# Designing a minibinder against a PBt10-like protein

The target is a PBt10-like protein from Bacillus.

Target sequence: MLLKQFKEILEKGAIPIDQSDKLGKSLRQFDEIQYKNETYIIVWHPIYNEFVGSHESGNWISQTDLHKSVWIKNLKDSFV

Starting binder sequence: MKKKLSKEEKEELAELLEEFFKKVSKGATKSKRSKRLKKNIEKLIEKIKKGKLSQKILSKLINLVQMFAVIIAAEN

Modelled complex:
Amino acid sequence: MLLKQFKEILEKGAIPIDQSDKLGKSLRQFDEIQYKNETYIIVWHPIYNEFVGSHESGNWISQTDLHKSVWIKNLKDSFV
Amino acid sequence: MKKKLSKEEKEELAELLEEFFKKVSKGATKSKRSKRLKKNIEKLIEKIKKGKLSQKILSKLINLVQMFAVIIAAEN
Repeated sequence: MLLKQFKEILEKGAIPIDQSDKLGKSLRQFDEIQYKNETYIIVWHPIYNEFVGSHESGNWISQTDLHKSVWIKNLKDSFV
Repeated sequence: MKKKLSKEEKEELAELLEEFFKKVSKGATKSKRSKRLKKNIEKLIEKIKKGKLSQKILSKLINLVQMFAVIIAAEN
């Protein structure tokens, strides 16, 4: 269950996450965003069943806080 | 309500994430960002091998391995 869902969502690439950044830009999986002067990447969290902003330290921001971010770029946009 | 994983689910997920990380690690780490991320993931995997298999560690590992995969793909 977790394994199948994780792989399926990962393979879908830069799909919309039904959230916008603070400027109204629609966000997608694997978007790079800025939040409180730190850079995050949007990934799926299969344990909590939501997209999160993941930081390299291991910290993350929840899906409901993504509207406070600013979009930078998508890392997977044209080559899945 | 927060999802709680069984011991068996934690073990299965840990095995998947390490396998996935090993496959991604065959790609070159070309940036300081990817090198730091690789080291952070290795530290989490080492904690799991030393018996510290917790949902907290797995949650971090899930996020970091996906970040690593997309960064490696983008820089290779």

All structures here are computed, so every effect on binding is a prediction rather than a measurement.

## The target's strand surface

Design 1 makes the binder edits N40K, K60Y and V70M. N40 hydrogen-bonds to the backbone of target E56, K60 touches target G58, and V70 nestles among target F30, I41, L75 and K76. After these edits, is the binder predicted to bind more or less avidly?

Result: Less avidly, it seems. K40 and Y60 keep the old contacts, but M70 loses target I41 and K76, perhaps because methionine is too long for the site. The start remains the parent sequence, the best so far and the base for further edits.

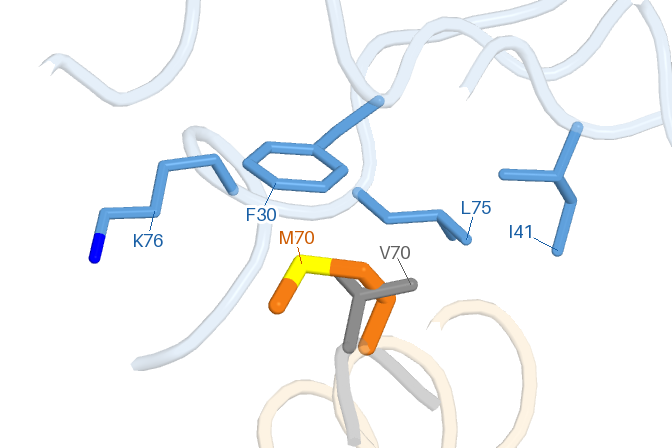
V70M beside target F30, I41, L75 and K76, with the old side chain gray, the new one orange and target residues blue. Each close-up shows one of several predicted models, with close polar atoms joined by dashes; the text goes by what most predictions agree on, which may be fewer bonds.

Design 2 tries L17V, R36Y and V70Q. L17 rests on target F6, R36 forms a salt bridge with target E56, and V70 sits in its four-residue patch. Do these edits make a weaker binder?

Result: Yes, a weaker one is predicted, and the edits are dropped. V17 only grazes F6, Y36 cannot pair charges with E56, and polar Q70 retains just target F30. Any of these losses could contribute.

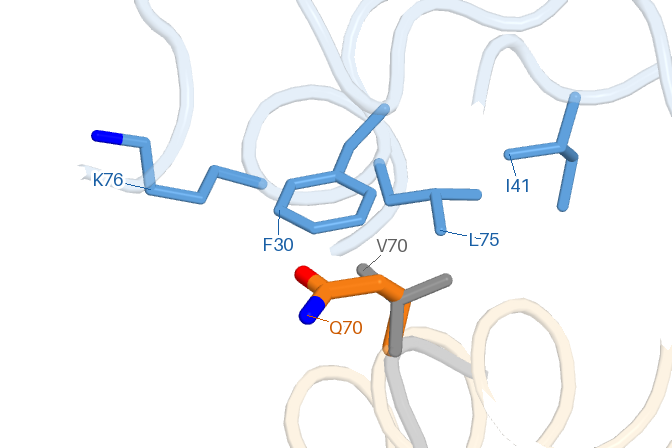
V70Q with target F30, I41, L75 and K76.

## The target's N-terminal helix and nearby loop

Design 3 carries only K3R, at a binder loop residue lying against target I47. Relative to the parent sequence, would it be expected to raise or lower binding?

Result: Raise it, most likely, and K3R is carried forward. R3 touches target L2 as well as I47, while binder S59 and I62 pick up target H45. Arginine's reach may help seat the loop, a plausible advantage over lysine.

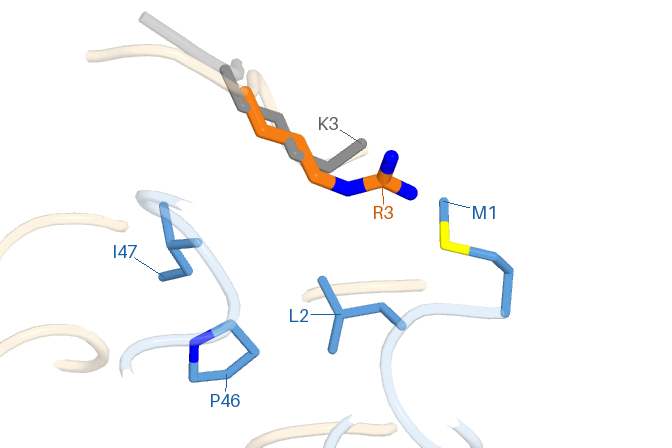
K3R near target M1, L2, P46 and I47.

Design 4 combines L16F, F20R and A73G. L16 contacts target L3, F6 and K7, F20 leans on target L10, and A73 skims target F79. Does the modeled binder now hold on more or less avidly?

Result: More avidly, it seems, so all three join the parent sequence. F16 extends to L10, which R20 largely releases, and G73 has no lasting contact. One ring may now cover the helix face efficiently, though binder R3 also gains hydrogen bonds to target Q5 and N49.

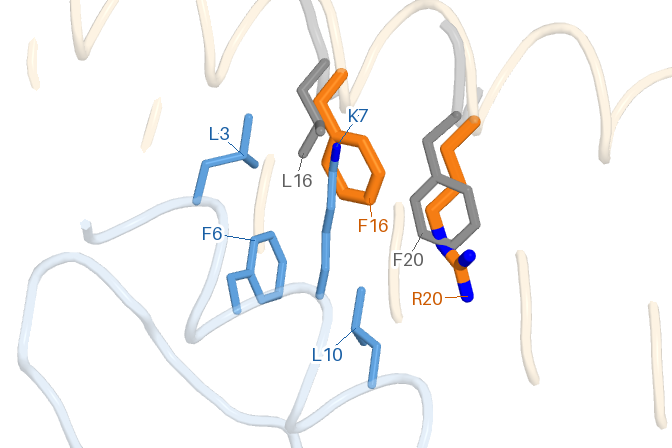
L16F and F20R along target L3, F6, K7 and L10.

Design 5 introduces Q55E, L58K and M67Y. Q55 and L58 both brush target I47, while M67 lies across target I41, S54, H55 and E56. Is this a weaker binder?

Result: Yes, far weaker in the prediction, and it is set aside. E55 leaves the target, K58 meets I47, and Y67 keeps methionine's partners. The salt bridge from binder R33 to target E32 disappears. A rigid tyrosine might shift the helices, but the contacts do not clearly explain so large a drop.

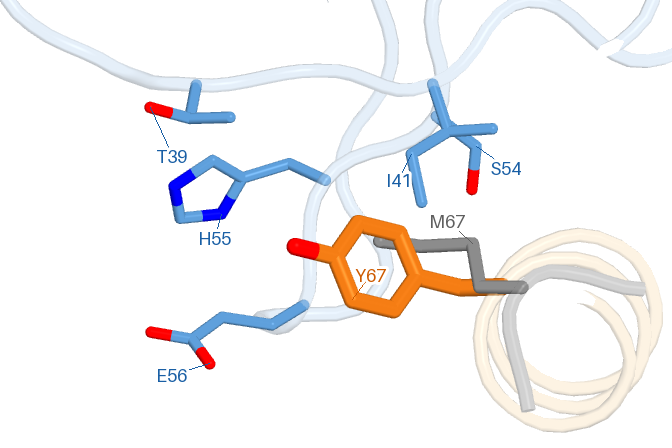
M67Y with target T39, I41, S54, H55 and E56.

Design 6 makes R3G, L13M, L17I and A74G. R3 touches target L2 and hydrogen-bonds to Q5, I47 and N49. L13 contacts target L2 and F6, L17 contacts F6, and A74 grazes target L75. Should binding rise or fall?

Result: Neither; predicted binding is about unchanged, and the parent sequence stays. G3 gives up nearly everything and G74 loses its light contact, but I17 holds F6 and M13 adds target L3 and P46. Broader hydrophobic packing may offset the lost arginine.

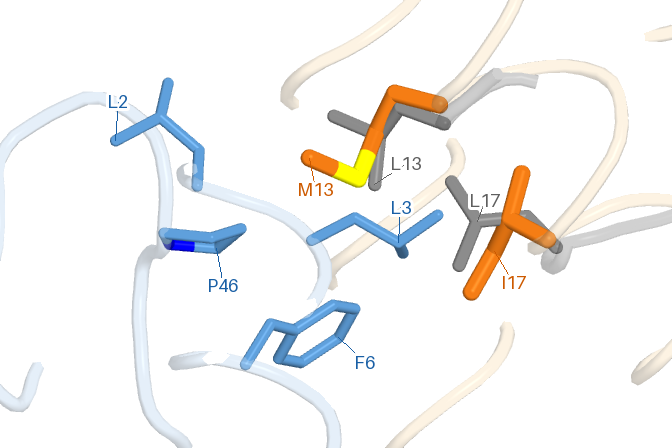
L13M and L17I against target L2, L3, F6 and P46.

## The middle of the interface

Design 7 tests I62R, G73M and A74I. I62 is tucked against target H45, P46 and I47, G73 makes no regular contact, and A74 just reaches target L75. Is binding predicted to be more or less avid?

Result: Much less avid, it seems, and the design is discarded. No reliable bound arrangement emerges, so new contacts cannot be read. Burying a long, charged arginine in place of isoleucine is a likely problem, though the added bulk at 73 and 74 could matter too.

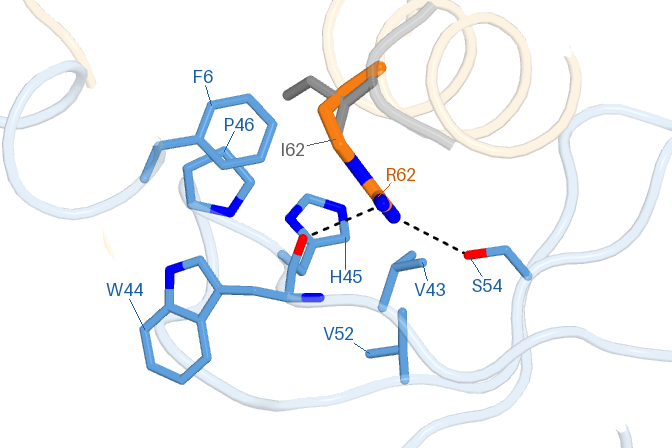
I62R amid target F6, V43, W44, H45 and P46.

Design 8 brings Q55M, I62L, N63H and Q66R. Q55 brushes target I47, I62 meets target H45 through I47, and N63 touches target S54. Q66 contacts target F6, L10 and V43 and hydrogen-bonds to the W44 backbone. Do these edits weaken the binder?

Result: Yes, it is predicted to be much weaker, so none is kept. M55 settles on I47, and H63 spreads out with hydrogen bonds to target S54 and G58. However, L62 loses H45, R66 loses the W44 bond, and binder R3 lets go of I47. Extra contacts apparently do not make up for a disturbed central fit.

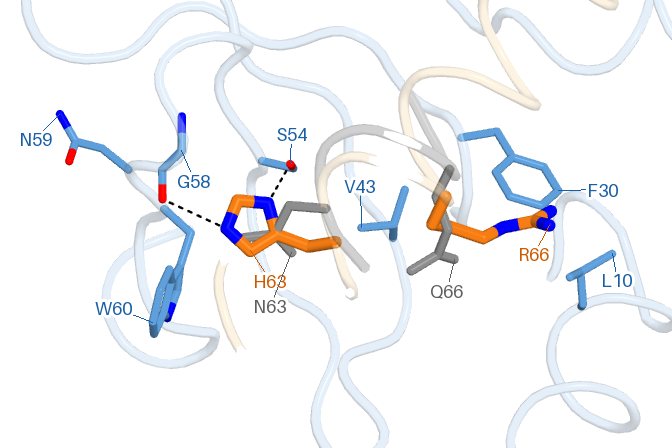
N63H and Q66R with target L10, V43, S54, G58 and W60.

Design 9 applies L13F, A14V, N63I and M67Q. L13 touches target L2 and F6, A14 has no regular partner, N63 touches target S54, and M67 spans target I41 and S54 through E56. Would these edits be expected to raise or lower binding?

Result: Raise it, most likely, and all four enter the parent sequence. F13 adds target L3 and P46, and I63 covers target V43, H45, S54, G58 and W60. Q67 hydrogen-bonds to S54 and the H55 backbone, while V14 stays clear of the target. Fuller hydrophobic burial at 13 and 63 is a reasonable explanation, but no edit is tested alone.

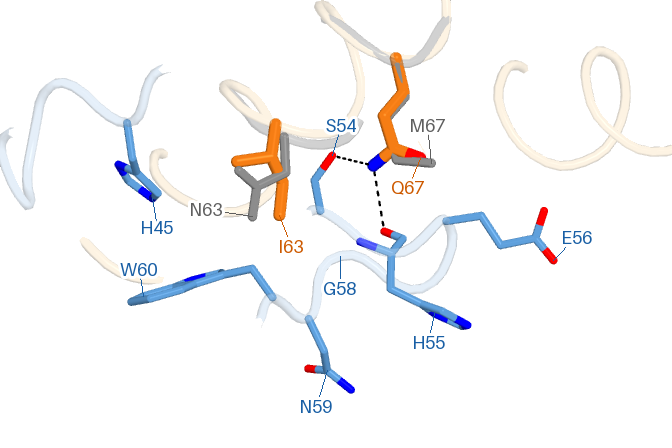
N63I and M67Q beside target H45, S54, H55, G58 and W60.

Design 10 makes S59F, Q67L and V70L. S59 hydrogen-bonds to target H45, Q67 to target S54 and H55, and V70 contacts target F30, I41, L75 and K76. Does the binder bind more or less avidly?

Result: Far less avidly, the prediction suggests, and the edits are dropped. F59 touches target H45, I47, Y48 and W60, but the hydrogen bonds at 59 and 67 vanish, and L70 loses I41 and L75. These larger or differently branched side chains may keep the binder's third helix from lying flush.

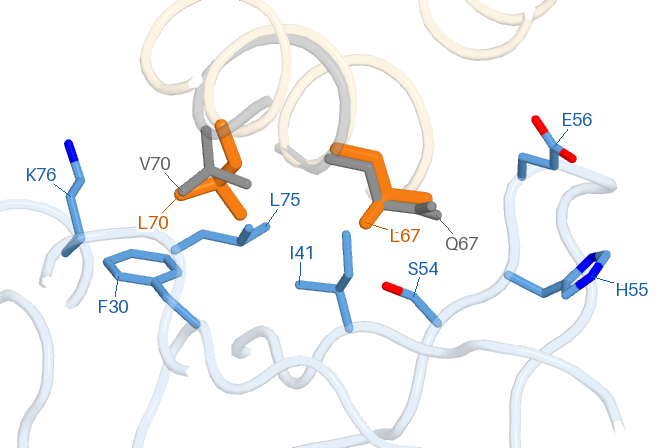
Q67L and V70L with target F30, I41, S54, H55, L75 and K76.

## The rim and the hydrophobic patches

Design 11 is K35R alone, at a position in the binder's second helix with no lasting target contact. Does it weaken binding?

Result: Not weaker, just equivalent in the prediction, so K35 stays. R35 also finds no partner, as suits a swap between like charges outside the interface.

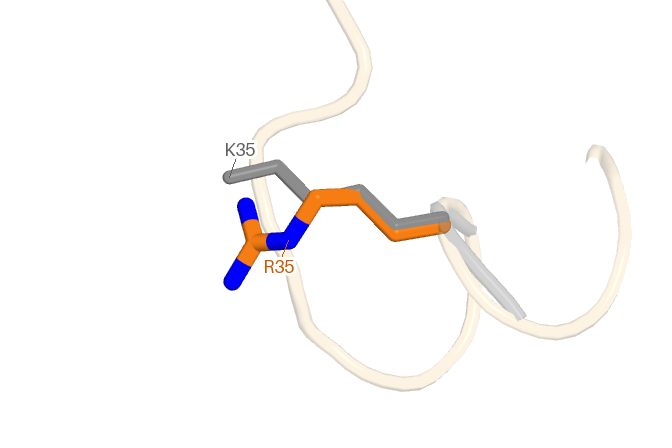
K35R, with no target residue near enough to draw.

Design 12 tries F13N, L37R, L64Q and A74P. F13 covers target L2, L3, F6 and P46. L37 touches target E56, L64 touches E56 and G58, and A74 skims target L75. Would binding be expected to rise or fall?

Result: Fall, most likely, and sharply; the parent sequence stands. R37 gains a salt bridge to E56, and Q64 and P74 gain hydrogen bonds to target S57 and K76. Yet small, polar N13 hardly reaches its hydrophobic patch, and binder R33 and N40 lose their polar links. The new bonds probably cannot repay those losses.

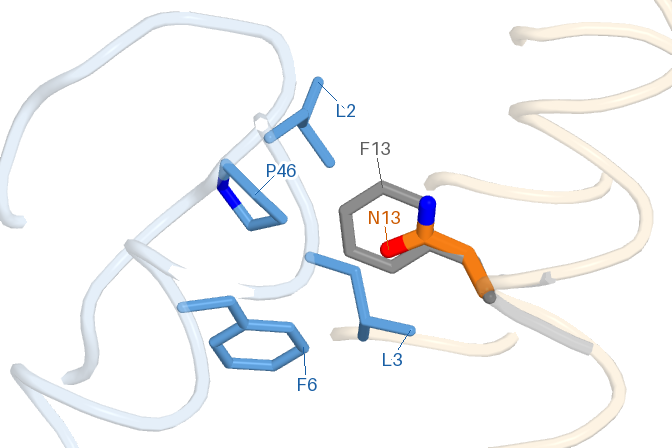
F13N facing target L2, L3, F6 and P46.

Design 13 combines R3H, E9R and A74L. R3 touches target L2 and hydrogen-bonds to N49 and the I47 backbone. E9 has no regular partner, and A74 grazes target L75. Is the modeled binding more or less avid?

Result: Apparently neither, so the edits are not adopted. H3 loses N49 but keeps the backbone-to-backbone bond with I47, which needs no particular side chain. R9 brushes target M1 and L74 rests on L75, peripheral contacts that seem to add little.

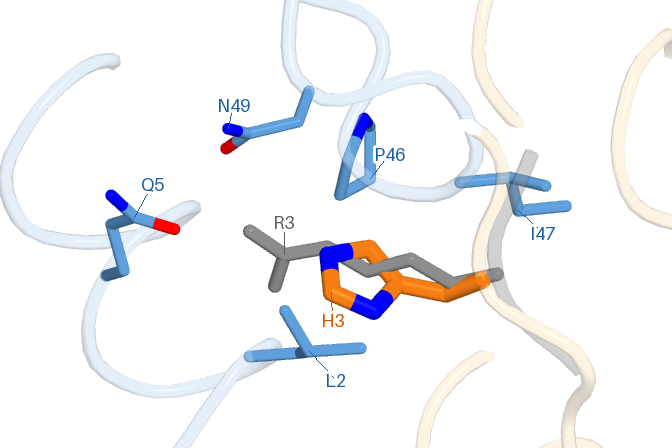
R3H near target L2, Q5, P46, I47 and N49.

Design 14 makes F16M, S59A and K60R. F16 spans target L3, F6, K7 and L10, S59 hydrogen-bonds to target H45, and K60 touches target G58. Is the outcome a weaker binder?

Result: Not weaker, just equivalent as modeled, and the parent sequence is retained. M16 gives up L10, A59 bonds to H45 through its backbone and touches target W60, and R60 adds a hydrogen bond to target N59. Small gains and losses may cancel.

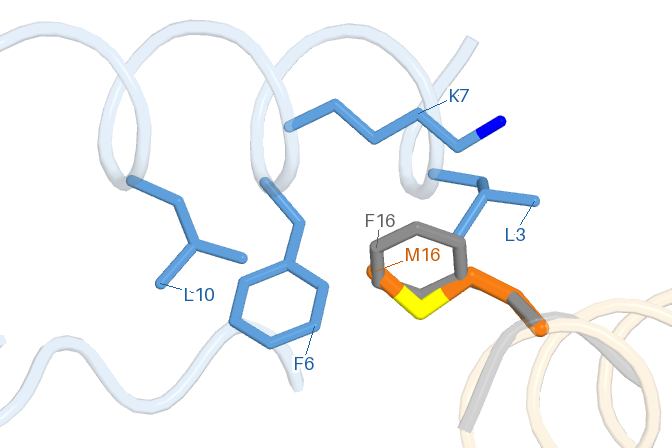
F16M against target L3, F6, K7 and L10.

## The binder's N-terminus and third helix

Design 15 introduces M1E, K2R, Q66R and V70L. Binder M1 skims target I47 through N49, and K2 rests on target Y48. Q66 bonds to the target W44 backbone beside F6, L10 and V43, while V70 meets target F30, I41, L75 and K76. Should these edits raise or lower binding?

Result: Lower it, the prediction says, so they are dropped. E1 and R2 remain near Y48, but R66 loses F6 and the W44 bond, and L70 loses I41 and L75. Losses at both positions echo designs 8 and 10, suggesting that these sites suit the original shapes.

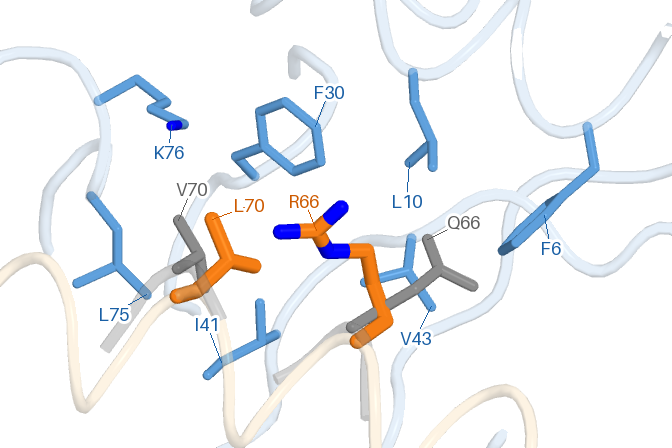
Q66R and V70L with target F6, L10, F30, I41, V43 and L75.

Design 16 tests K2P, R3I and Q67A. K2 touches target Y48, R3 engages target L2, I47 and N49, and Q67 touches target I41 and hydrogen-bonds to S54 and H55. Does the binder bind more or less avidly?

Result: Apparently neither; predicted binding looks unchanged, and the parent sequence stays. P2 keeps Y48, I3 keeps L2 and the I47 backbone bond, and A67 touches only I41. Q67's hydrogen bonds thus seem dispensable here, so their loss alone is unlikely to explain design 10.

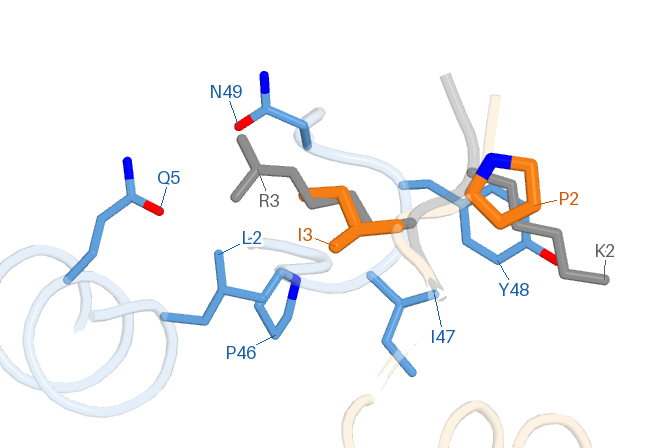
R3I and K2P near target L2, P46, I47, Y48 and N49.

Design 17 makes just I63L, where isoleucine covers target V43, H45, S54, G58 and W60. Does this weaken the binder?

Result: Not weaker, just equivalent in the prediction, and I63 is kept. L63 loses V43 and G58 but holds the others. Hydrophobic character of about this size may matter more than exact branching.

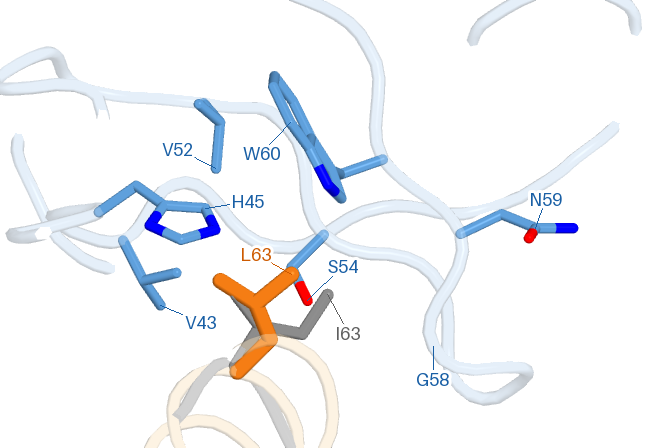
I63L among target V43, H45, S54, G58 and W60.

Design 18 is K10M, at a position in the binder's first helix with no regular target contact. Would it be expected to raise or lower binding?

Result: Neither, most likely, and K10 stays. M10 also makes no lasting contact, so its hydrophobic side chain presumably has no target surface to bury.

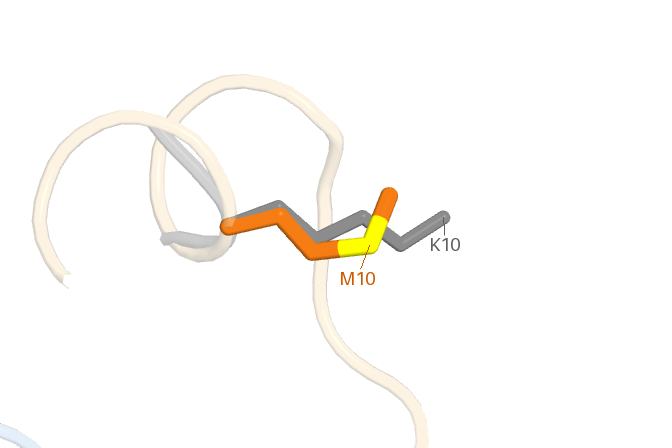
K10M, with no target residue within drawing range.

## What this target wants from a binder

The best overall is design 9, which carries K3R, L13F, A14V, L16F, F20R, N63I, M67Q and A73G. It is predicted to bind far better than the start, with a confidently modeled interface.

Final binder sequence: MKRKLSKEEKEEFVEFLEERFKKVSKGATKSKRSKRLKKNIEKLIEKIKKGKLSQKILSKLIILVQQFAVIIGAEN

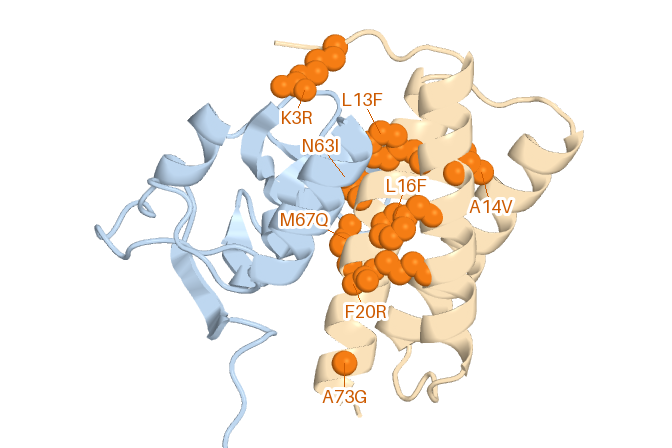
The final complex, with the target pale blue, the binder pale orange and side chains that differ from the start as orange spheres.

The predictions favor large hydrophobic residues, phenylalanine or methionine, at binder positions 13 and 16, covering the target's N-terminal helix around L3 and F6. At 63 they favor isoleucine or leucine against target H45, S54 and W60.

They also favor keeping binder I62 against target P46 and I47, Q66 bonded to the target W44 backbone, and compact V70 beside target F30 and I41. Every design that alters one of these fares worse, though always alongside other edits. The same caveat applies to the salt bridges from binder R33 to target E32 and from R36 to target E56, whose loss accompanies weaker predicted binding.

Binder position 3 prefers arginine to lysine but accepts other residues in combination. Position 59 appears to suit a small side chain, and 67 takes glutamine or alanine. The edits tried at 10 and 35 make little predicted difference.

The predictions argue against arginine at binder positions 62 and 66, a small polar residue at 13, aromatic bulk at 59 or 67, leucine at 67, and anything longer than valine at 70. New peripheral hydrogen bonds do not appear to compensate for losing the close central fit.